Redesigning an antibody against a SiaC family protein

The target was the SiaC family regulatory phosphoprotein domain-containing protein from a Flavobacteriales bacterium.

Target sequence: MEPLFIQGTQNTPEFNFDVENLFIVLTGHSKISKTNDFYQKITKYITEIEKIRPIRLEIEFNLNTICRNSKRGILFLLMRIKEIQMNINTEVKINWLYKPNNELVKAIGEDLEYMVMIPIHLKPIKKNSSPALELEESF

Starting antibody Fv, numbered sequentially along each chain: VH: EVQLVESGGGLVQPGGSLRLSCAASGYSSRPYRINWVRQAPGKGLEWVGWIITDNGATTYAADFKRRFTFSLDTSKSTAYLQMNSLRAEDTAVYYCAKSGAFDDDDISWLDVWGQGTLVTVSS VL: DIQLTQSPSSLSASVGDRVTITCSASQDIDFVLNWYQQKPGKAPKVLIYFARFLASGVPSRFSGSGSGTDFTLTISSLQPEDFATYYCQQSDESPVTFGQGTKVEIK

Predicted complex (target, then binder):
Amino acid sequence: MEPLFIQGTQNTPEFNFDVENLFIVLTGHSKISKTNDFYQKITKYITEIEKIRPIRLEIEFNLNTICRNSKRGILFLLMRIKEIQMNINTEVKINWLYKPNNELVKAIGEDLEYMVMIPIHLKPIKKNSSPALELEESF
Amino acid sequence: EVQLVESGGGLVQPGGSLRLSCAASGYSSRPYRINWVRQAPGKGLEWVGWIITDNGATTYAADFKRRFTFSLDTSKSTAYLQMNSLRAEDTAVYYCAKSGAFDDDDISWLDVWGQGTLVTVSS
Amino acid sequence: DIQLTQSPSSLSASVGDRVTITCSASQDIDFVLNWYQQKPGKAPKVLIYFARFLASGVPSRFSGSGSGTDFTLTISSLQPEDFATYYCQQSDESPVTFGQGTKVEIK
């Protein structure tokens, strides 16, 4: 299976699939227009993962902003992941990272868990090591 | 698990009023919508509107917003549909149905339905 | 308002038949299309949500497909308990609307 890496932009997340560990990470900002195909492209790629019949699949969302179009795109992606879990009995783990002060991203994760009806592990990003960076984000 | 039971249906004359109840039982850790959906005898389903359980916000289909009013009594876990100025075409089975309430997007499905209560508007 | 048109309005079929019901939306509704089954004298119940996902407890002979404007409900091998009326419903935008229904009758 071909690896896939998509460079992040101001408006689209970075996508990375670690083929050796069967680990997918989305990082950054997701502020896509209705016609943007980022999540459709990723969903097609995830569909190809089903063909290699993985024992497990882990996906991590580390998104700072999520617009309405992105919420629906993520929902569609998670629905496809649920289908893979059901079709080939893959152990699926979904991690949803959020900054503790970002109630909107946390709430979106909760909505998505309810809608897909599979566990989404909500994980607050721990404050560590870099108080100066955190203060800059606060100002 | 939420369960819904409608009551308050019956026979009423044109121009009259009637209040339907939708009693919710069971637990939900999240706010949700109580939808009202009606079905005239031998006809299809028609959405009347919804009320959100945590803040009482309402949305009505245009045909009903002048005559029908939703309300909540949270102490009784009950939603109400107040129907005024009833007409013969309001004769229907009235259902309440639960759907999810989500941030920034109203997409959902009607996952729990009551058994329905019949309203007959006739002289 | 989004109009949903089901086809056919009714059909007659035998136990074991494959049944296909279509739902056409007046505008693009993405994947936000749900299917309900209603038996006489009973409340509707959800079969399929978001075009393709089986609701809890729904048999695997039911399946859904489609996106945008054209959607399909399929029953792969009709059972006696499947004789009912089927409705599609969208919640992509308010007001929520339903198709006119498809009655599936015993032949």
């Amino acid at each position: 299976m071909e690896p896939l890496f998509i460079q992040g932009t101001q408006n689209t997340p970075e996508f990375n699939f670690d083929v050796e560990n069967l680990f997918i990470v989305l990082t950054g900002h997701s502020k896509i227009s209705k016609t943007n195909d980022f999540y459709q492209k990723i969903t097609k790629y995830i569909t190809e993962i089903e063909k290699i019949r993985p024992i497990r699949l882990e996906i991590e969302f580390n998104l700072n902003t999520i617009c309405r179009n992105s919420k629906r795109g993520i929902l569609f992606l998670l629905m496809r992941i649920k289908e893979i879990q059901m079709n080939i009995n893959t152990e699926v783990k979904i991690n949803w990272l959020y900054k503790p002060n970002n109630e909107l991203v946390k709430a979106i994760g909760e909505d998505l868990e309810y809608m897909v009806m599979i566990p989404i592990h909500l994980k607050p990003i721990k404050k560590n090591s870099s108080p100066a960076l955190e203060l800059e984000e606060s100002f | 698990e939420v369960q819904l039971v409608e009551s308050g249906g019956g026979l009423v004359q044109p121009g009259g009023s009637l209040r339907l109840s939708c009693a919710a039982s069971g637990y939900s850790s999240r706010p949700y919508r109580i939808n009202w959906v009606r079905q005239a005898p031998g006809k299809g389903l028609e959405w009347v509107g919804w009320i959100i359980t945590d803040n009482g916000a309402t949305t009505y289909a245009a045909d009903f917003k002048r005559r029908f009013t939703f309300s909540l009594d949270t102490s009784k876990s009950t939603a109400y549909l107040q129907m005024n100025s009833l007409r013969a075409e309001d004769t229907a089975v009235y259902y309440c149905a639960k759907s999810g309430a989500f941030d920034d997007d109203d997409i959902s499905w009607l996952d729990v339905w009551g058994q329905g209560t019949l309203v007959t508007v006739s002289s | 308002d989004i109009q949903l048109t089901q086809s056919p309005s009714s059909l007659s079929a035998s136990v074991g038949d494959r049944v296909t019901i279509t739902c056409s939306a007046s505008q693009d509704i993405d994947f936000v299309l749900n299917w309900y089954q209603q038996k006489p004298g009973k409340a509707p119940k959800v079969l399929i949500y978001f075009a393709r996902f089986l609701a809890s407890g729904v048999p695997s002979r039911f399946s859904g497909s489609g996106s945008g404007t054209d959607f399909t409900l399929t029953i792969s091998s009709l059972q006696p308990e499947d004789f009912a009326t089927y409705y599609c419903q969208q919640s992509d935008e308010s007001p929520v609307t339903f198709g006119q229904g498809t009655k599936v009758e015993i032949k």

All structures and binding effects here were computed, not measured, and may be mistaken.

The first variant was heavy-chain Gly100→Ile + light-chain Asp30→Asn + light-chain Ala55→Met. Gly100, in CDR-H3, had only grazed target Tyr114, Asp30 had formed a salt bridge with target Arg72, and Ala55 had no lasting contact. Predicted binding was stronger, and all three substitutions entered the current lead. Ile100 lay against target Asp111, Tyr114 and Met115, Asn30 met target Phe76, and Met55 reached target Met117. Heavy-chain Phe102 also gained contact with target Leu75 and Leu112 and a backbone hydrogen bond to target Lys71. Added nonpolar contact probably outweighed the lost salt bridge, though no single substitution can be credited.

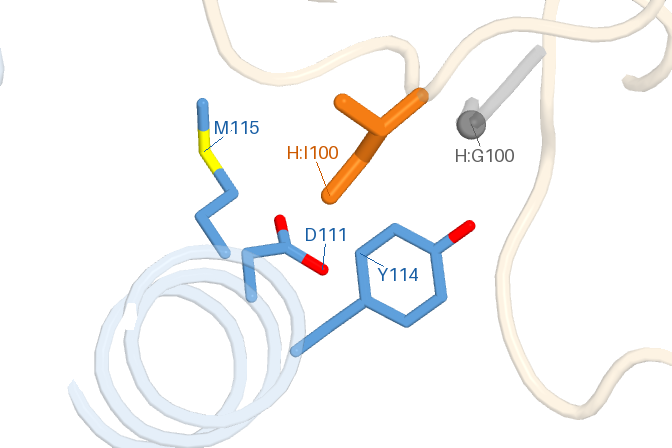
Heavy-chain Gly100→Ile beside target Asp111, Tyr114 and Met115, with the old residue gray, the new one orange and the target's residues blue. Throughout, dashed lines are the polar contacts of just the one model drawn; the description keeps to bonds found in a majority of the models.

Next came heavy-chain Asp106→Gly, at a CDR-H3 position with no steady hold on the target. This strengthened predicted binding and was carried forward. Gly106 made no lasting contact either, but light-chain Asp92 gained a backbone hydrogen bond to target Arg72. The contacts explain little here. Glycine may have let the loop bend more comfortably, or eased repulsion within a run of aspartates.

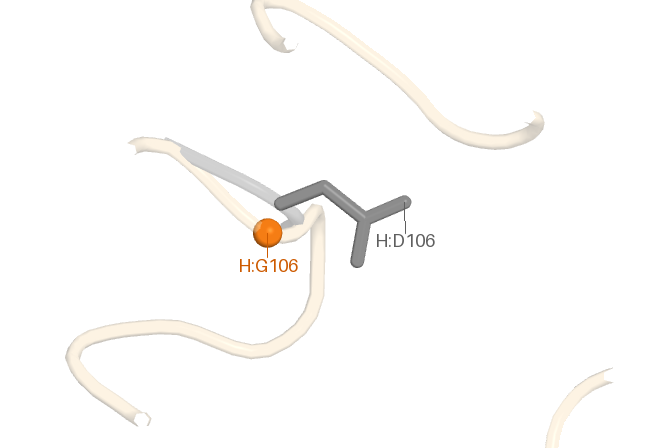
Heavy-chain Asp106→Gly, with no target residue near enough to be drawn.

Heavy-chain Ile100→Thr + light-chain Tyr49→Arg + light-chain Asp92→Glu changed Ile100 and the Arg72 partner together with a framework tyrosine. Tyr49 had touched target Met79 and Met117 and hydrogen-bonded to target Lys82 and the backbone of target Met115 and Val116. Predicted binding was weaker, so the current lead stood. Arg49 kept the bonds to the backbone but lost Met79 and put a positive charge near Lys82, a plausible source of repulsion. Thr100 lost target Asp111, Glu92 kept only its salt bridge, and heavy-chain Lys98 lost its hydrogen bond to target Tyr114, so the cost may have been shared.

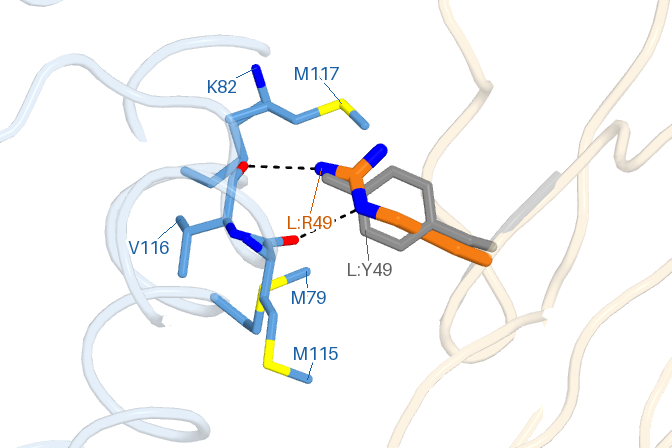
Light-chain Tyr49→Arg among target Met79, Lys82, Met115, Val116 and Met117.

Heavy-chain Asp105→Asn neutralized a CDR-H3 residue that had formed a salt bridge with target Arg72. Predicted binding was about the same, and the substitution was not kept. Asn105 only brushed the arginine. Heavy-chain Asp103 and light-chain Asp92 also paired with Arg72, which may have made this bridge dispensable.

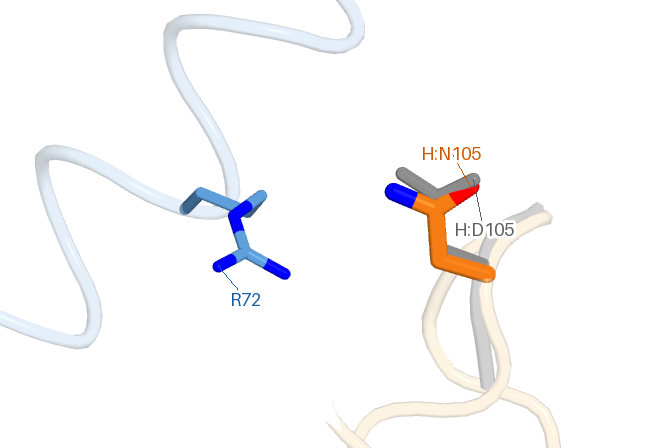
Heavy-chain Asp105→Asn near target Arg72.

Heavy-chain Asp105→Glu lengthened the same Arg72 partner while preserving its charge. Again predicted binding hardly moved, and the aspartate stayed. Glu105 also made only glancing contact, supporting the idea that the bridge contributed little.

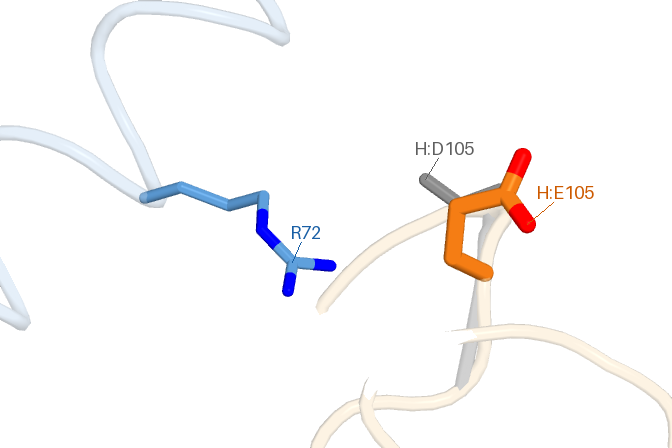
Heavy-chain Asp105→Glu near target Arg72.

Light-chain Arg52→Lys altered a CDR-L2 residue that had a salt bridge to target Glu83 and a hydrogen bond to target Asn87. With predicted binding essentially level, the current lead was retained. Lys52 preserved the salt bridge and exchanged the Asn87 bond for contact with target Met86. Either positive side chain seemed to suit the glutamate.

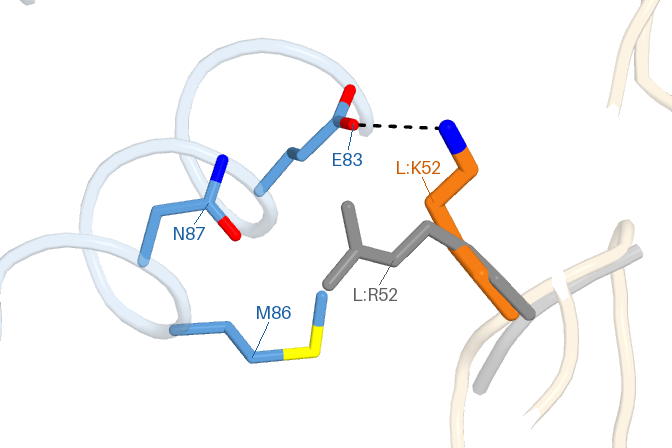
Light-chain Arg52→Lys beside target Glu83, Met86 and Asn87.

That substitution returned in heavy-chain Ile100→Val + light-chain Phe31→Ile + light-chain Arg52→Lys. Ile100 had covered target Asp111, Tyr114 and Met115, while Phe31, in CDR-L1, had rested against target Phe76 and Met79. There was no real change in predicted binding, and none was adopted. Val100 held Tyr114 and Met115, Ile31 kept both of the ring's partners, and Lys52 still paired with target Glu83. These conservative swaps apparently preserved the chemistry that mattered.

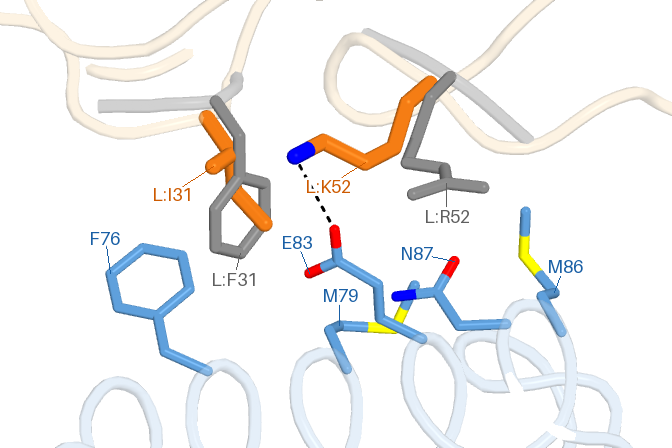
Light-chain Arg52→Lys and Phe31→Ile with target Phe76, Met79, Glu83, Met86 and Asn87.

The next variant was heavy-chain Ile107→Asp + light-chain Phe50→Leu + light-chain Phe53→Leu. Ile107 had touched target Arg72 and Phe76. In CDR-L2, Phe50 had met target Leu75, Met79 and Met115, and Phe53 had spanned target Met79, Lys82, Glu83 and Met86. Predicted binding was far weaker, and the variant was dropped. Leu50 lost Met115, and Leu53 retained only Met79. Asp107 bridged to Arg72 and touched Leu75 but left Phe76, while heavy-chain Asp103 and Asp105 lost their own Arg72 bridges. The smaller side chains probably covered too little of the helical surface, although their effects cannot be separated from that of the new charge.

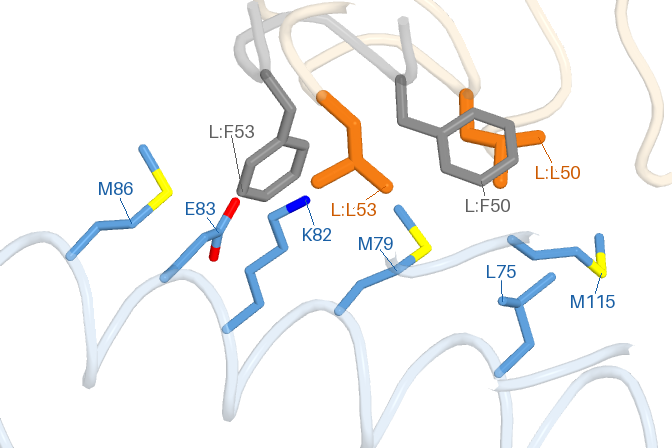
Light-chain Phe53→Leu and Phe50→Leu with target Leu75, Met79, Lys82, Glu83, Met86 and Met115.

Heavy-chain Phe102→Leu replaced a CDR-H3 ring that had nestled among target Lys71, Leu75, Asp111, Leu112 and Met115. Predicted binding weakened, so phenylalanine remained. Leu102 lost Asp111 and the backbone hydrogen bond to Lys71. Nearby, heavy-chain Ile100 slipped off target Asp111 and Met115, and heavy-chain Lys98 lost its bond to target Tyr114. The ring may both fill this site and position the surrounding loop.

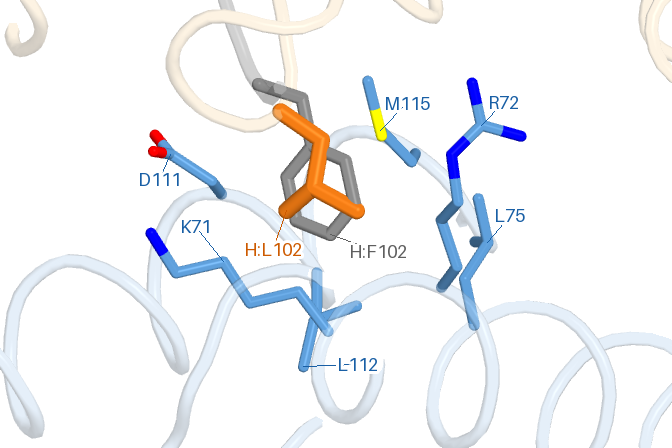
Heavy-chain Phe102→Leu among target Lys71, Arg72, Leu75, Asp111, Leu112 and Met115.

Heavy-chain Trp109→Ile changed another CDR-H3 aromatic, which had lain across target Tyr114, Met115 and Met117. The result was much weaker predicted binding, and the tryptophan was kept. Ile109 scarcely reached Met117 and missed the other two, while light-chain Tyr49 lost target Met79. Isoleucine is hydrophobic, but it probably lacked the reach and broad face this patch required.

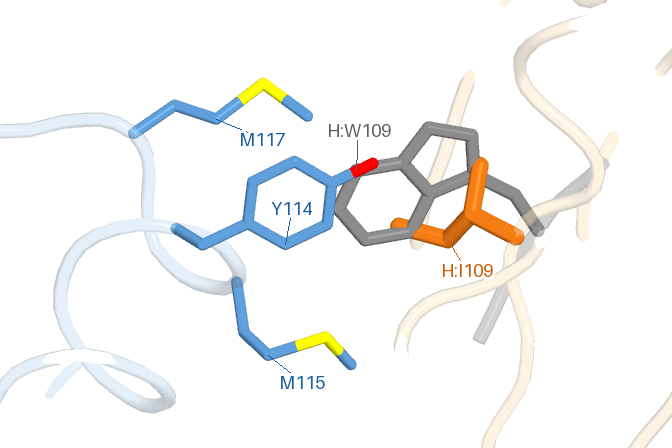
Heavy-chain Trp109→Ile beside target Tyr114, Met115 and Met117.

Heavy-chain Arg30→Leu + heavy-chain Ile107→Ser + light-chain Arg52→Tyr followed. Arg30, in CDR-H1, had touched target Ala107 and formed a salt bridge with target Asp111. Ile107 had met target Arg72 and Phe76, and Arg52 had paired with target Glu83. Predicted binding came out far weaker, leaving the current lead in place. Leu30 still touched Asp111 and Tyr52 hydrogen-bonded to Glu83, but neither could form a salt bridge. Ser107 hydrogen-bonded to Arg72 and lost Phe76. Giving up both charge pairing and nonpolar contact likely explains the drop, in unknown proportions.

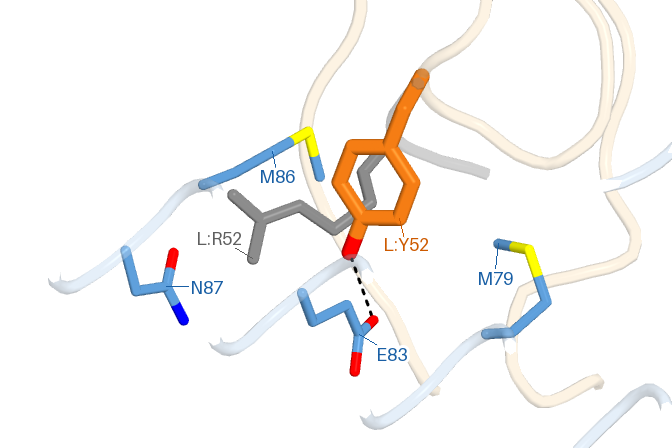
Light-chain Arg52→Tyr near target Met79, Glu83, Met86 and Asn87.

Heavy-chain Phe102→Met put a flexible side chain at the site between target Lys71, Leu75, Asp111, Leu112 and Met115. Predicted binding became much weaker, and the substitution was discarded. Met102 kept the backbone hydrogen bond but lost Leu75, and heavy-chain Asp103 and Asp104 lost their bridges to target Arg72 and Arg68, respectively. Since leucine and methionine preserved different contacts and both fell short, the ring's size and rigidity probably mattered more than any one contact.

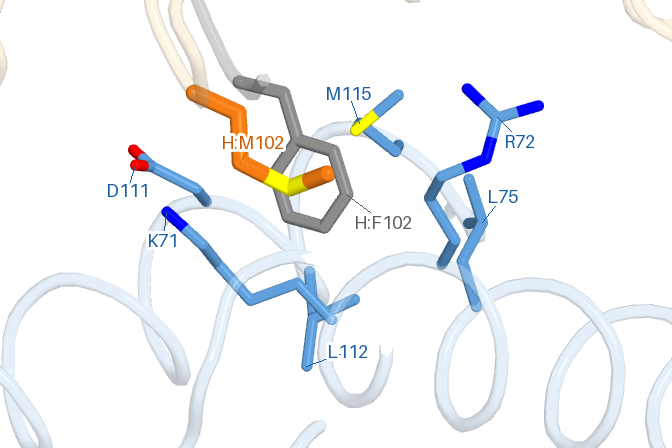
Heavy-chain Phe102→Met among target Lys71, Arg72, Leu75, Asp111, Leu112 and Met115.

Heavy-chain Ile100→Arg + Ala101→Asn + Asp103→Phe changed the residues around Phe102. Ile100 had touched target Asp111, Tyr114 and Met115, Ala101 had skimmed target Asp111, and Asp103 had bridged to target Arg72. This variant was set aside with far weaker predicted binding. Arg100 retained only Tyr114 and formed no salt bridge with Asp111, while Asn101 remained marginal. Phe103 found target Lys71, Ile108 and Asp111, but Phe102 lost target Leu75 and its backbone bond to Lys71. Together, the bulkier residues may have unseated that ring.

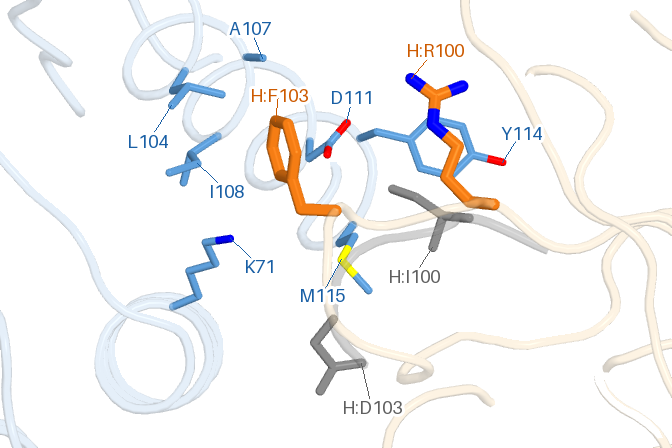
Heavy-chain Ile100→Arg and Asp103→Phe with target Lys71, Leu104, Ala107, Ile108, Asp111, Tyr114 and Met115.

Heavy-chain Ile100→Met + heavy-chain Ile107→Trp + light-chain Phe31→Met exchanged hydrophobic residues for others. Ile100 had faced the patch around target Tyr114, while Ile107 and Phe31 had shared target Phe76. Predicted binding was weaker, and the current lead stayed. All three kept their old partners, and Trp107 and Met31 added target Leu75. However, light-chain Val32 lost Phe76, and light-chain Asp92 lost its bridge to target Arg72. Crowding by tryptophan is possible, but the contacts do not settle the cause.

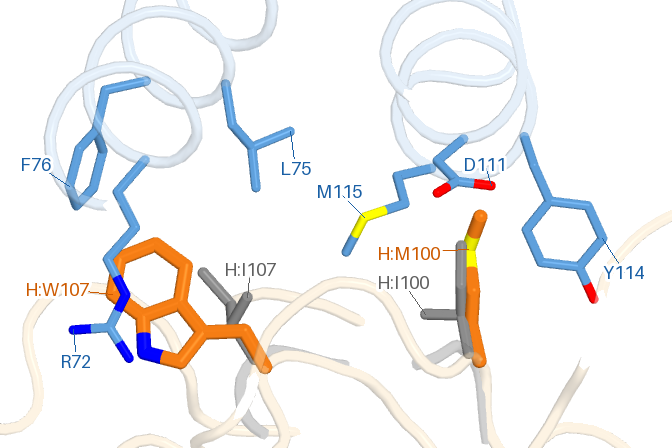
Heavy-chain Ile107→Trp and Ile100→Met with target Arg72, Leu75, Phe76, Asp111, Tyr114 and Met115.

Light-chain Phe31→Glu placed an acid where the ring had touched target Phe76 and Met79. Predicted binding stayed about the same, and the substitution was not taken up. Glu31 had no persistent target contact, but light-chain Phe50 picked up Phe76, perhaps compensating. The ring at position 31 thus seemed less important than its contacts suggested.

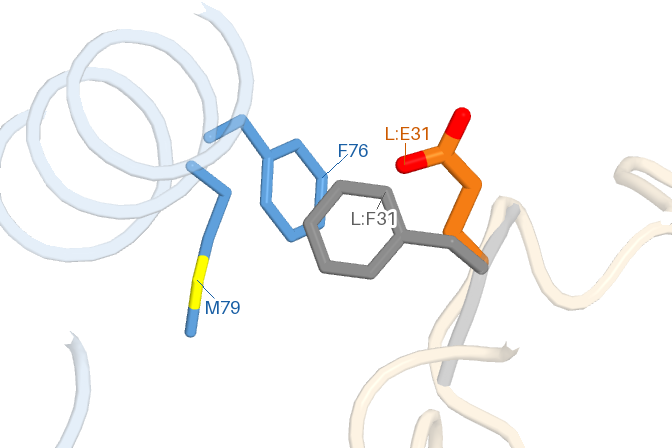
Light-chain Phe31→Glu near target Phe76 and Met79.

Heavy-chain Asp104→Pro replaced the CDR-H3 residue that had bridged to target Arg68. It made little difference to predicted binding and was not kept. Pro104 leaned against Arg68 instead, and heavy-chain Asp105 lost its bridge to target Arg72. Neither charge pair appeared essential, though proline's contact or stiffness may have offset their loss.

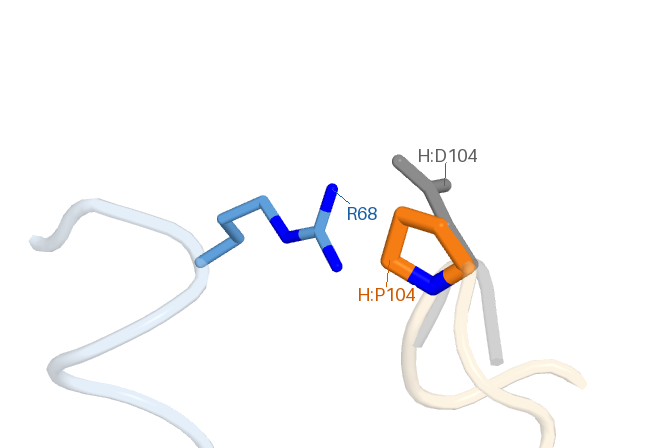
Heavy-chain Asp104→Pro beside target Arg68.

The best design overall was therefore the second variant, carrying heavy-chain Gly100→Ile + heavy-chain Asp106→Gly + light-chain Asp30→Asn + light-chain Ala55→Met. Its predicted binding was far stronger than that of the starting antibody, and its interface was modelled with confidence.

Final sequence: VH: EVQLVESGGGLVQPGGSLRLSCAASGYSSRPYRINWVRQAPGKGLEWVGWIITDNGATTYAADFKRRFTFSLDTSKSTAYLQMNSLRAEDTAVYYCAKSIAFDDDGISWLDVWGQGTLVTVSS VL: DIQLTQSPSSLSASVGDRVTITCSASQDINFVLNWYQQKPGKAPKVLIYFARFLMSGVPSRFSGSGSGTDFTLTISSLQPEDFATYYCQQSDESPVTFGQGTKVEIK

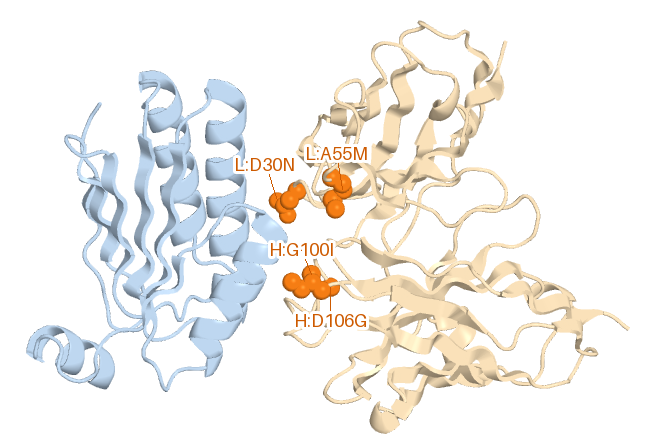
The final complex, with the target pale blue, the antibody pale orange and the side chains that differ from the start as orange spheres.

The predictions favor a binder that covers the target's largely nonpolar surface around Leu75, Phe76, Met79, Leu112, Tyr114, Met115 and Met117. The clearest preferences, each tested alone, are phenylalanine at heavy-chain 102, tryptophan at heavy-chain 109 and glycine over aspartate at heavy-chain 106. Evidence from combined substitutions points to isoleucine or valine at heavy-chain 100, isoleucine at heavy-chain 107, and aromatic rings at light-chain 49, 50 and 53, with methionine at light-chain 55 reaching target Met117.

Around that surface, the predictions lean toward positive side chains at heavy-chain 30 and light-chain 52, facing target Asp111 and Glu83, and toward keeping acids at heavy-chain 103 and light-chain 92 near target Arg72. Heavy-chain 104 and 105 and light-chain 31 tolerated the changes tried. The predictions disfavor replacing the central aromatics with aliphatic side chains and, less certainly, placing positive charge near target Lys82, making heavy-chain 107 polar or crowding the loop around heavy-chain Phe102.